# Minibinder variants against an EthD domain-containing protein

The target is an EthD domain-containing protein from Trichoderma.

Target sequence: MTTGFQTGIKATLLVTKKKGMSDEDFEQHYTKVHIPIAADILNRHRVLYYGVQFITGENKENVQALFGGAVGSIDCDAVVTTIFPDMDSLKATFADPEFVTKLHPDGKILTEDDGRMVIGKEFVGVRNEAKAV

Starting binder sequence: GEWKPFLVMRDDEGEWFAILVLRSEDDDDDEEVEIVQITAEEAREIKEEYKGDEYYSGFSINI

Co-folded model of the target and the binder:
Amino acid sequence: MTTGFQTGIKATLLVTKKKGMSDEDFEQHYTKVHIPIAADILNRHRVLYYGVQFITGENKENVQALFGGAVGSIDCDAVVTTIFPDMDSLKATFADPEFVTKLHPDGKILTEDDGRMVIGKEFVGVRNEAKAV
Amino acid sequence: GEWKPFLVMRDDEGEWFAILVLRSEDDDDDEEVEIVQITAEEAREIKEEYKGDEYYSGFSINI
């Protein structure tokens, strides 16, 4: 169990699903098509972590109900988190020929052109793992 | 082929870079990619010139 500042560069991307796409279709395409392509590219360039959090209409409603509307919600359909070990890894990922030829074209089918990104350090306060049984 | 920008980016030290892709109208078997350091003015010019271009990814980055 390790706490403290996470090494590397954490990037968080907020995306909106393509208009007309259901939450189910969005998740299916992302998990079956987009993520496999992205993961292959990221693994070639030493990624430390890559994950996509899906946010359905029901999830947004649950947050409103849970907190009585006291917490503002983020208007997006997925949150993509990637941790690169350094800037060279990040640059190489975006310069990979398959990013240009496969991932980017698929992203244009899957998401709107309104993505927003934040980059910063992550401090890990708690990290627990379930024991294998 | 012709080198065209795919993306411009700024690293954590404040330096600007362009990711360039070699494109050919009649031959697309191999796409070569290069990263070159550019000035902030060049980054601005590229973003303006390629605004709305279908292959420039500055507005549609998705991982």

All structures and binding outcomes described here are computed predictions rather than measurements.

## The C-terminal loop and the strands

The first mutant, p.Asn62Asp, places a negative charge in the binder's C-terminal loop. The starting design, which serves as the baseline, has no reliably predicted position on the target, so its residues have no assignable contacts. Swapping in aspartate is predicted to leave an equally good binder. The placement stays uncertain, and the baseline stands.

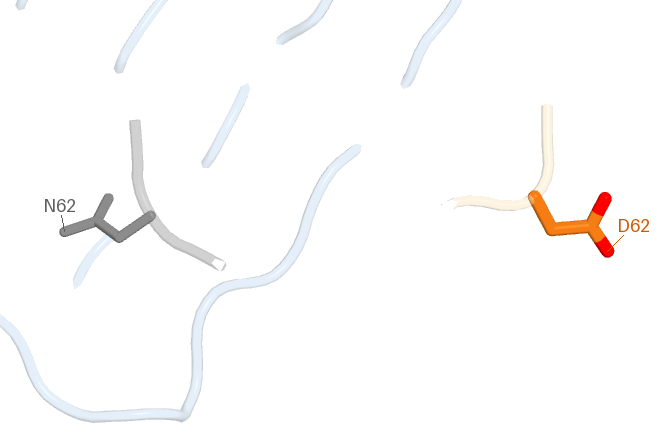
Close-up of p.Asn62Asp, with the old binder laid onto the new pose, the old side chain gray and the new one orange; target residues, blue in close-ups, are too distant to draw. Only one of the repeated predictions is pictured each time, with dashes for its possible hydrogen bonds; some don't hold up in repeat predictions, and the text doesn't count them.

The mutant p.Asp11Met + p.Ser60Tyr removes a charge from binder strand 1 and enlarges a small loop residue. Checked in silico, it looks like a downgrade and is set aside. No dependable contacts emerge, and either mutation could be responsible.

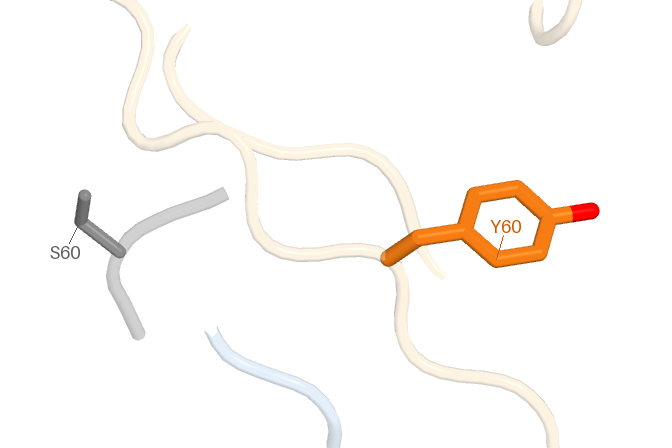
Close-up of p.Ser60Tyr, with the old binder laid onto the new pose and no target residue near enough to draw.

On binder strand 2, p.Val21Asp exchanges a branched hydrophobic side chain for an acid. The modelled interface is likely on a par with the baseline's, and valine stays. A tie between two poorly placed designs says little about what the position prefers.

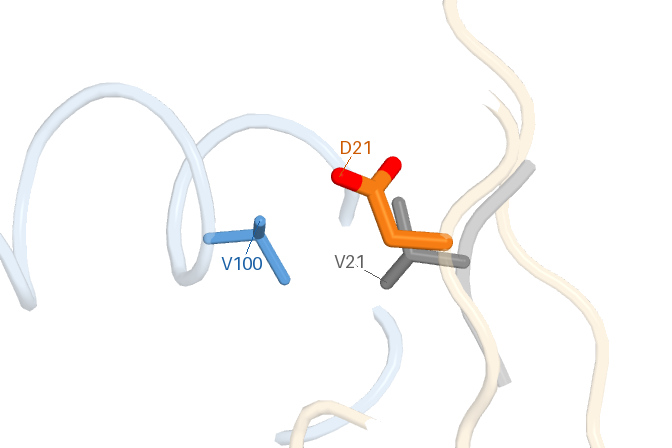
The p.Val21Asp mutation beside target Val100.

On binder strand 3, p.Ile35Thr keeps a branched side chain but shortens it and adds a hydroxyl. The predicted binding outcome against the baseline is a wash. The added polarity does not settle the pose, and isoleucine is retained.

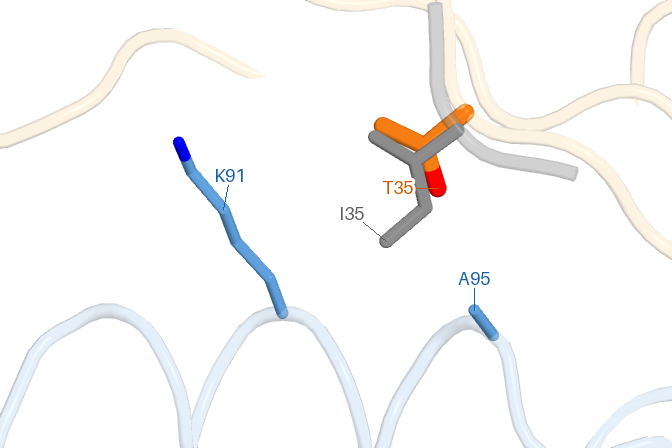
The p.Ile35Thr mutation with target Lys91 and Ala95.

The loop mutation p.Ser57Glu gives the binder a longer, charged side chain. The change is computed to be neutral for binding and is not kept. Glutamate can form salt bridges, but the model is too uncertain to establish one.

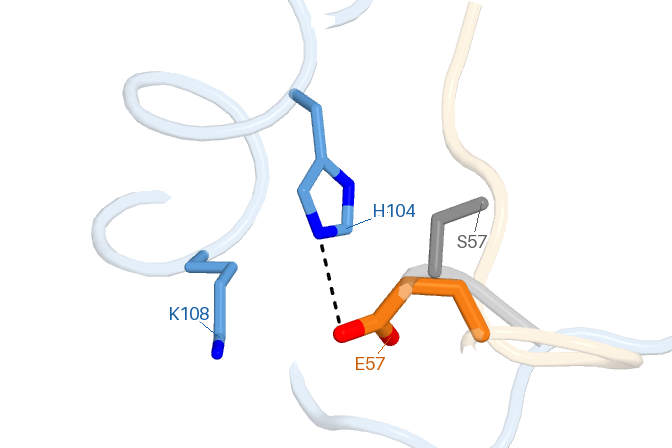
The p.Ser57Glu mutation with target His104 and Lys108.

## Strand 1 and the surrounding surface

The mutation p.Phe6Tyr adds a hydroxyl to an aromatic ring on binder strand 1. Once it is made, the binder is expected to grip the target about as tightly as the baseline does. Its contacts remain unresolved, and phenylalanine stays.

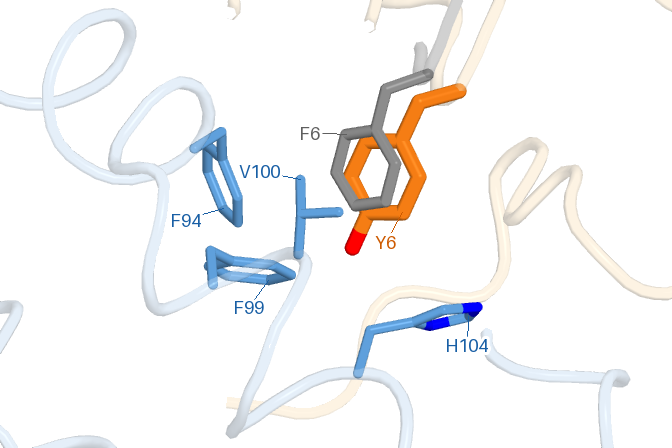
The p.Phe6Tyr mutation with target Phe94, Phe99, Val100 and His104.

In p.Glu31Asp + p.Phe59Leu, an acid on binder strand 3 is shortened and an aromatic loop residue becomes aliphatic. Swapping in the pair is predicted to give a binder no stronger or weaker than the baseline, which stands. One position is still acidic and the other still hydrophobic, which may explain why little changes.

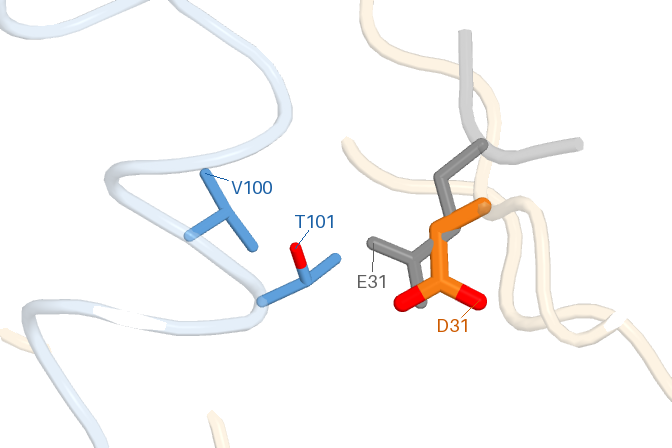
The p.Glu31Asp mutation with target Val100 and Thr101.

Back on binder strand 1, p.Phe6Leu removes the ring while preserving hydrophobicity. In silico, this looks like a step down, and it is dropped. Since tyrosine is tolerated and leucine is not, the position may need a broad aromatic surface, although there is no trustworthy pose to confirm this.

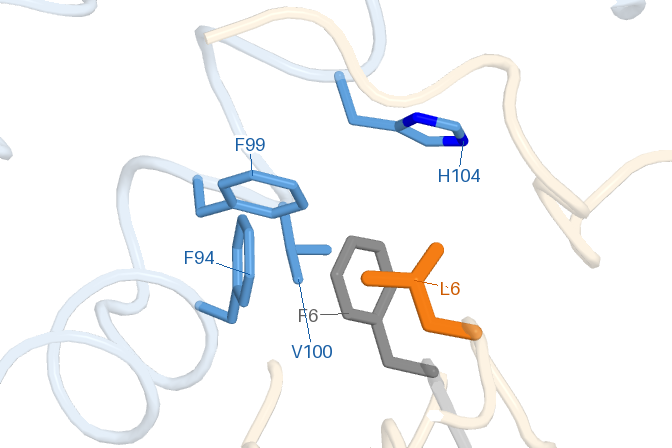
The p.Phe6Leu mutation with target Phe94, Phe99, Val100 and His104.

Further along that strand, p.Met9Leu trades a flexible hydrophobic side chain for a branched one. The computed interface is likely equal to that of the baseline. With the binder's position still unclear, the two shapes cannot be told apart, and methionine remains.

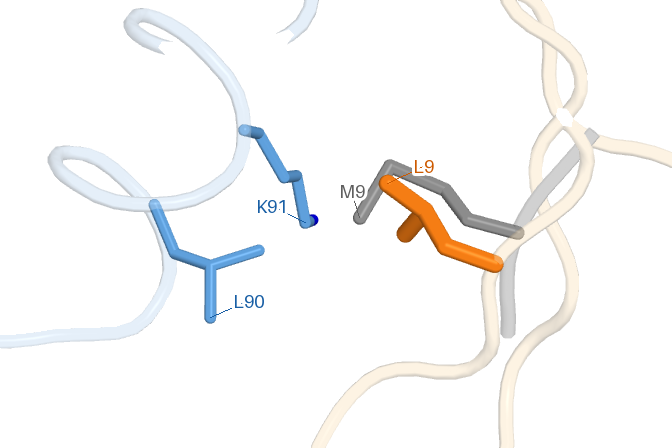
The p.Met9Leu mutation with target Leu90 and Lys91.

Near the binder's C terminus, p.Ile61Met makes the opposite kind of trade, from branched to flexible. Relative to the baseline, the predicted outcome is neither a gain nor a loss. The extra reach yields no firm pose, and isoleucine stays.

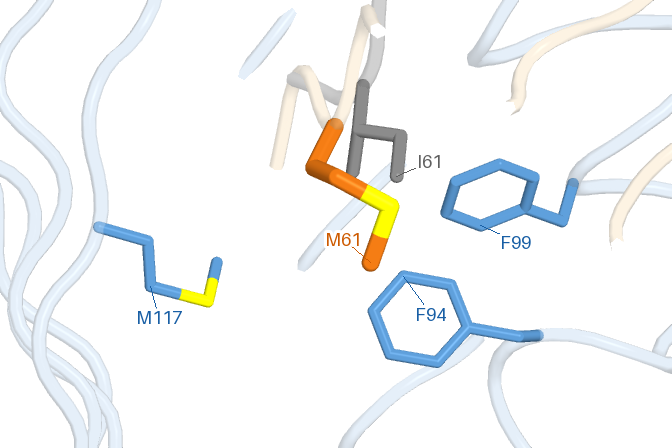
The p.Ile61Met mutation with target Phe94, Phe99 and Met117.

The mutant p.Asp11Gln + p.Glu54Asn replaces two binder acids, on strand 1 and in a loop, with neutral amides. The change is predicted to hurt binding and is discarded. Lost negative charge is a plausible cause, but no contacts can be assigned and the two effects cannot be separated.

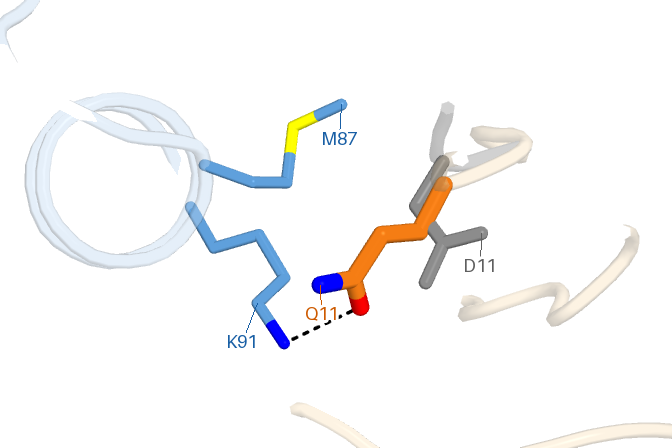
The p.Asp11Gln mutation with target Met87 and Lys91.

## The loop near target His104 and Asp113

The mutation p.Phe59Asn replaces a binder loop ring, which has no assignable partner, with a small polar amide. Once it is made, the binder is expected to grip more tightly than the baseline does, and this mutant becomes the new baseline. The complex now has a credible pose, in which binder Asn59 just grazes target Asp113. So light a contact hardly explains the gain. Leucine here brought no benefit alongside p.Glu31Asp, which suggests that polarity suits this loop better than hydrophobic bulk.

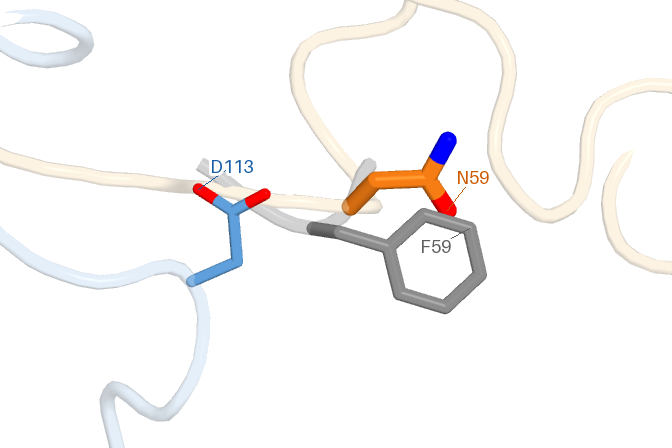
The p.Phe59Asn mutation beside target Asp113.

In the same loop, p.Tyr55Asn + p.Ser57Ala shrinks two side chains. Binder Tyr55 brushes target His104, while binder Ser57 lies at the edge of contact with target Phe99 and His104. Swapping in both is predicted to give a stronger binder, and the pair joins the baseline. Each new residue only skims target His104, but binder Glu54 gains a backbone hydrogen bond to that histidine. Smaller side chains may let the loop settle against the target helix, though neither mutation can take the credit alone.

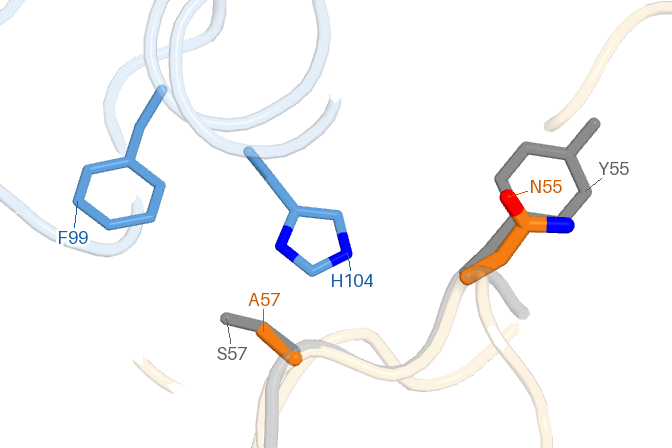
The p.Tyr55Asn + p.Ser57Ala mutations with target Phe99 and His104.

## Along the target's helices

The mutation p.Glu31Val removes an acid from binder strand 3 that rests against target Thr101. Checked in silico, it looks like a large upgrade, and it is carried into the baseline. Binder Val31 lies against both Pro97 and Thr101 of the target, and elsewhere binder Glu54 gains a salt bridge to target Lys108. Valine favors strands and probably covers this largely nonpolar patch without the cost of burying a charge. That reading also fits the earlier tie for the mutant containing aspartate here.

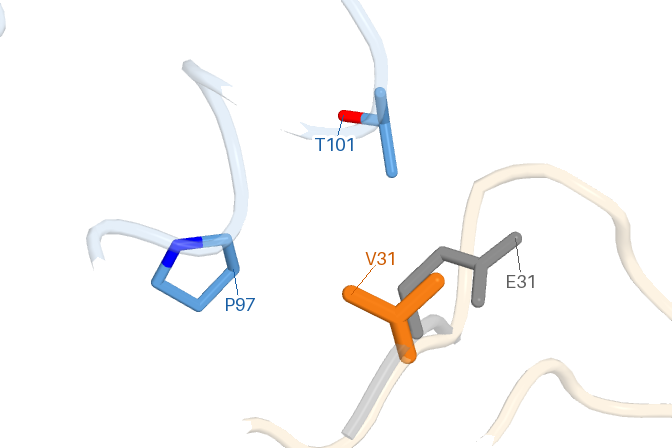
The p.Glu31Val mutation with target Pro97 and Thr101.

On binder strand 1, p.Leu7Phe enlarges a side chain that sits against target Phe94. The modelled interface is likely worse than the baseline's, so leucine stays. The new ring meets the same target residue and gains no other partner. Crowding is possible, but the contacts alone do not explain the loss.

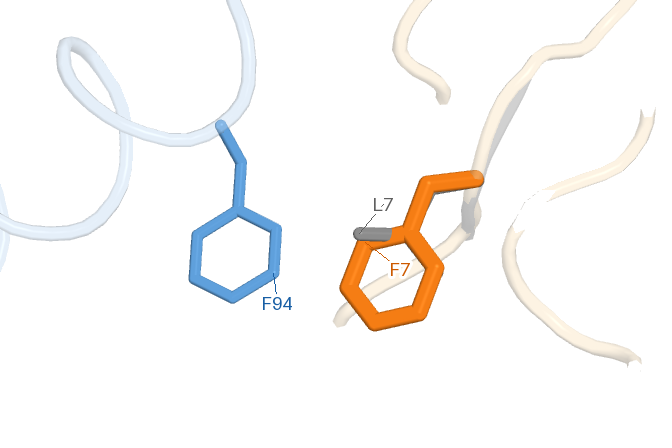
The p.Leu7Phe mutation beside target Phe94.

The mutant p.Asp11Pro + p.Phe17Trp alters strands 1 and 2. Binder Asp11 contacts target Met87 and Lys91, forming a salt bridge with the lysine, and binder Phe17 leans on that same lysine. The predicted outcome against the baseline is a loss, and neither mutation is kept. Proline retains only the contact with target Met87, while tryptophan scarcely reaches target Lys91. The weaker hold on this lysine is a likely cause, and proline may also disturb the strand, but the mutations' shares are unknown.

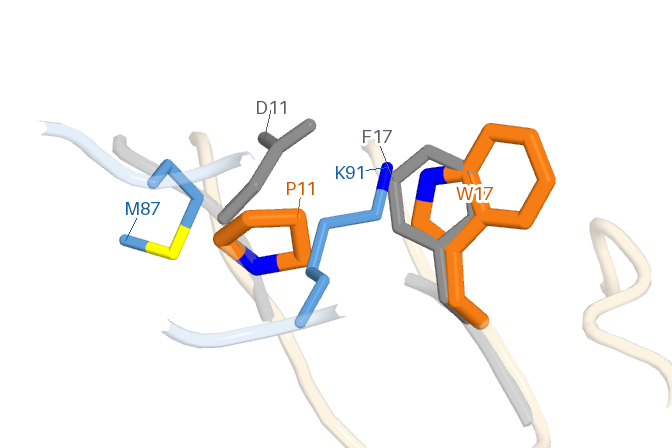
The p.Asp11Pro + p.Phe17Trp mutations with target Met87 and Lys91.

The mutation p.Glu54Trp replaces the binder loop acid that pairs with target Lys108. The change is computed to be neutral for binding, so glutamate remains. Binder Trp54 lies against target Pro105 and Lys108 and makes a backbone hydrogen bond to target His104. These contacts may roughly repay the lost salt bridge.

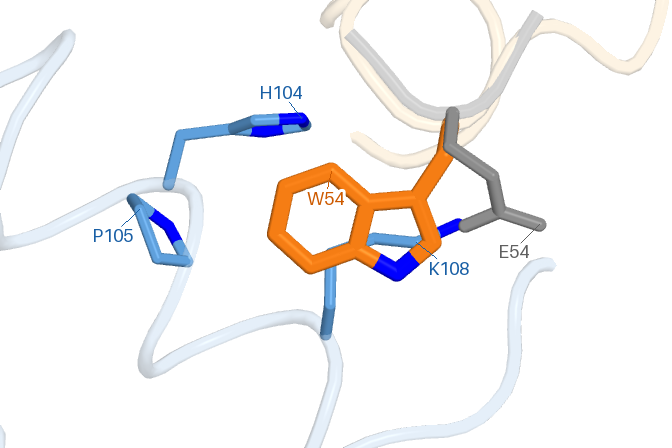
The p.Glu54Trp mutation with target His104, Pro105 and Lys108.

## The interface as a whole

The best design carries p.Glu31Val + p.Tyr55Asn + p.Ser57Ala + p.Phe59Asn. It has a confidently modelled interface and is predicted to bind far better than the starting design.

Final binder sequence: GEWKPFLVMRDDEGEWFAILVLRSEDDDDDVEVEIVQITAEEAREIKEEYKGDENYAGNSINI

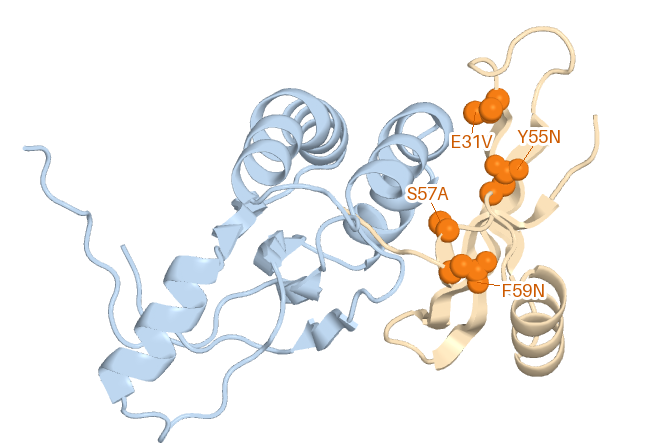
The whole final complex, with the target pale blue, the binder pale orange and the side chains that differ from the start as orange spheres.

The predictions favor a hydrophobic strand face laid across the target's helices. Binder Leu7, Met9 and Ile19, joined by Ile61 and Ile63 from the tail, gather around target Phe94. Binder Phe6 meets target Phe99, Val100 and His104, and appears to need an aromatic ring. Binder Val21, Val31, Val33 and Ile35 together cover target Ala95, Pro97, Val100 and Thr101, with the clearest evidence favoring a compact hydrophobic residue at binder position 31.

Polar contacts complete the modelled site. Binder Asp11 and Glu54 pair with target Lys91 and Lys108 respectively, although tryptophan serves about as well at position 54. Binder Ser60 hydrogen-bonds to target Asp113 and binder Asn62 to target Thr111, while binder Ile63 makes backbone hydrogen bonds to target Tyr30 and Tyr50. In the binder's loop, the predictions favor a small polar residue at 59, and asparagine at 55 together with alanine at 57.

On the binder, they disfavor an acid at 31, phenylalanine at 7 or 59, and leucine at 6. They also suggest keeping Asp11, since every mutant lacking it fares worse, though always in the company of a second mutation.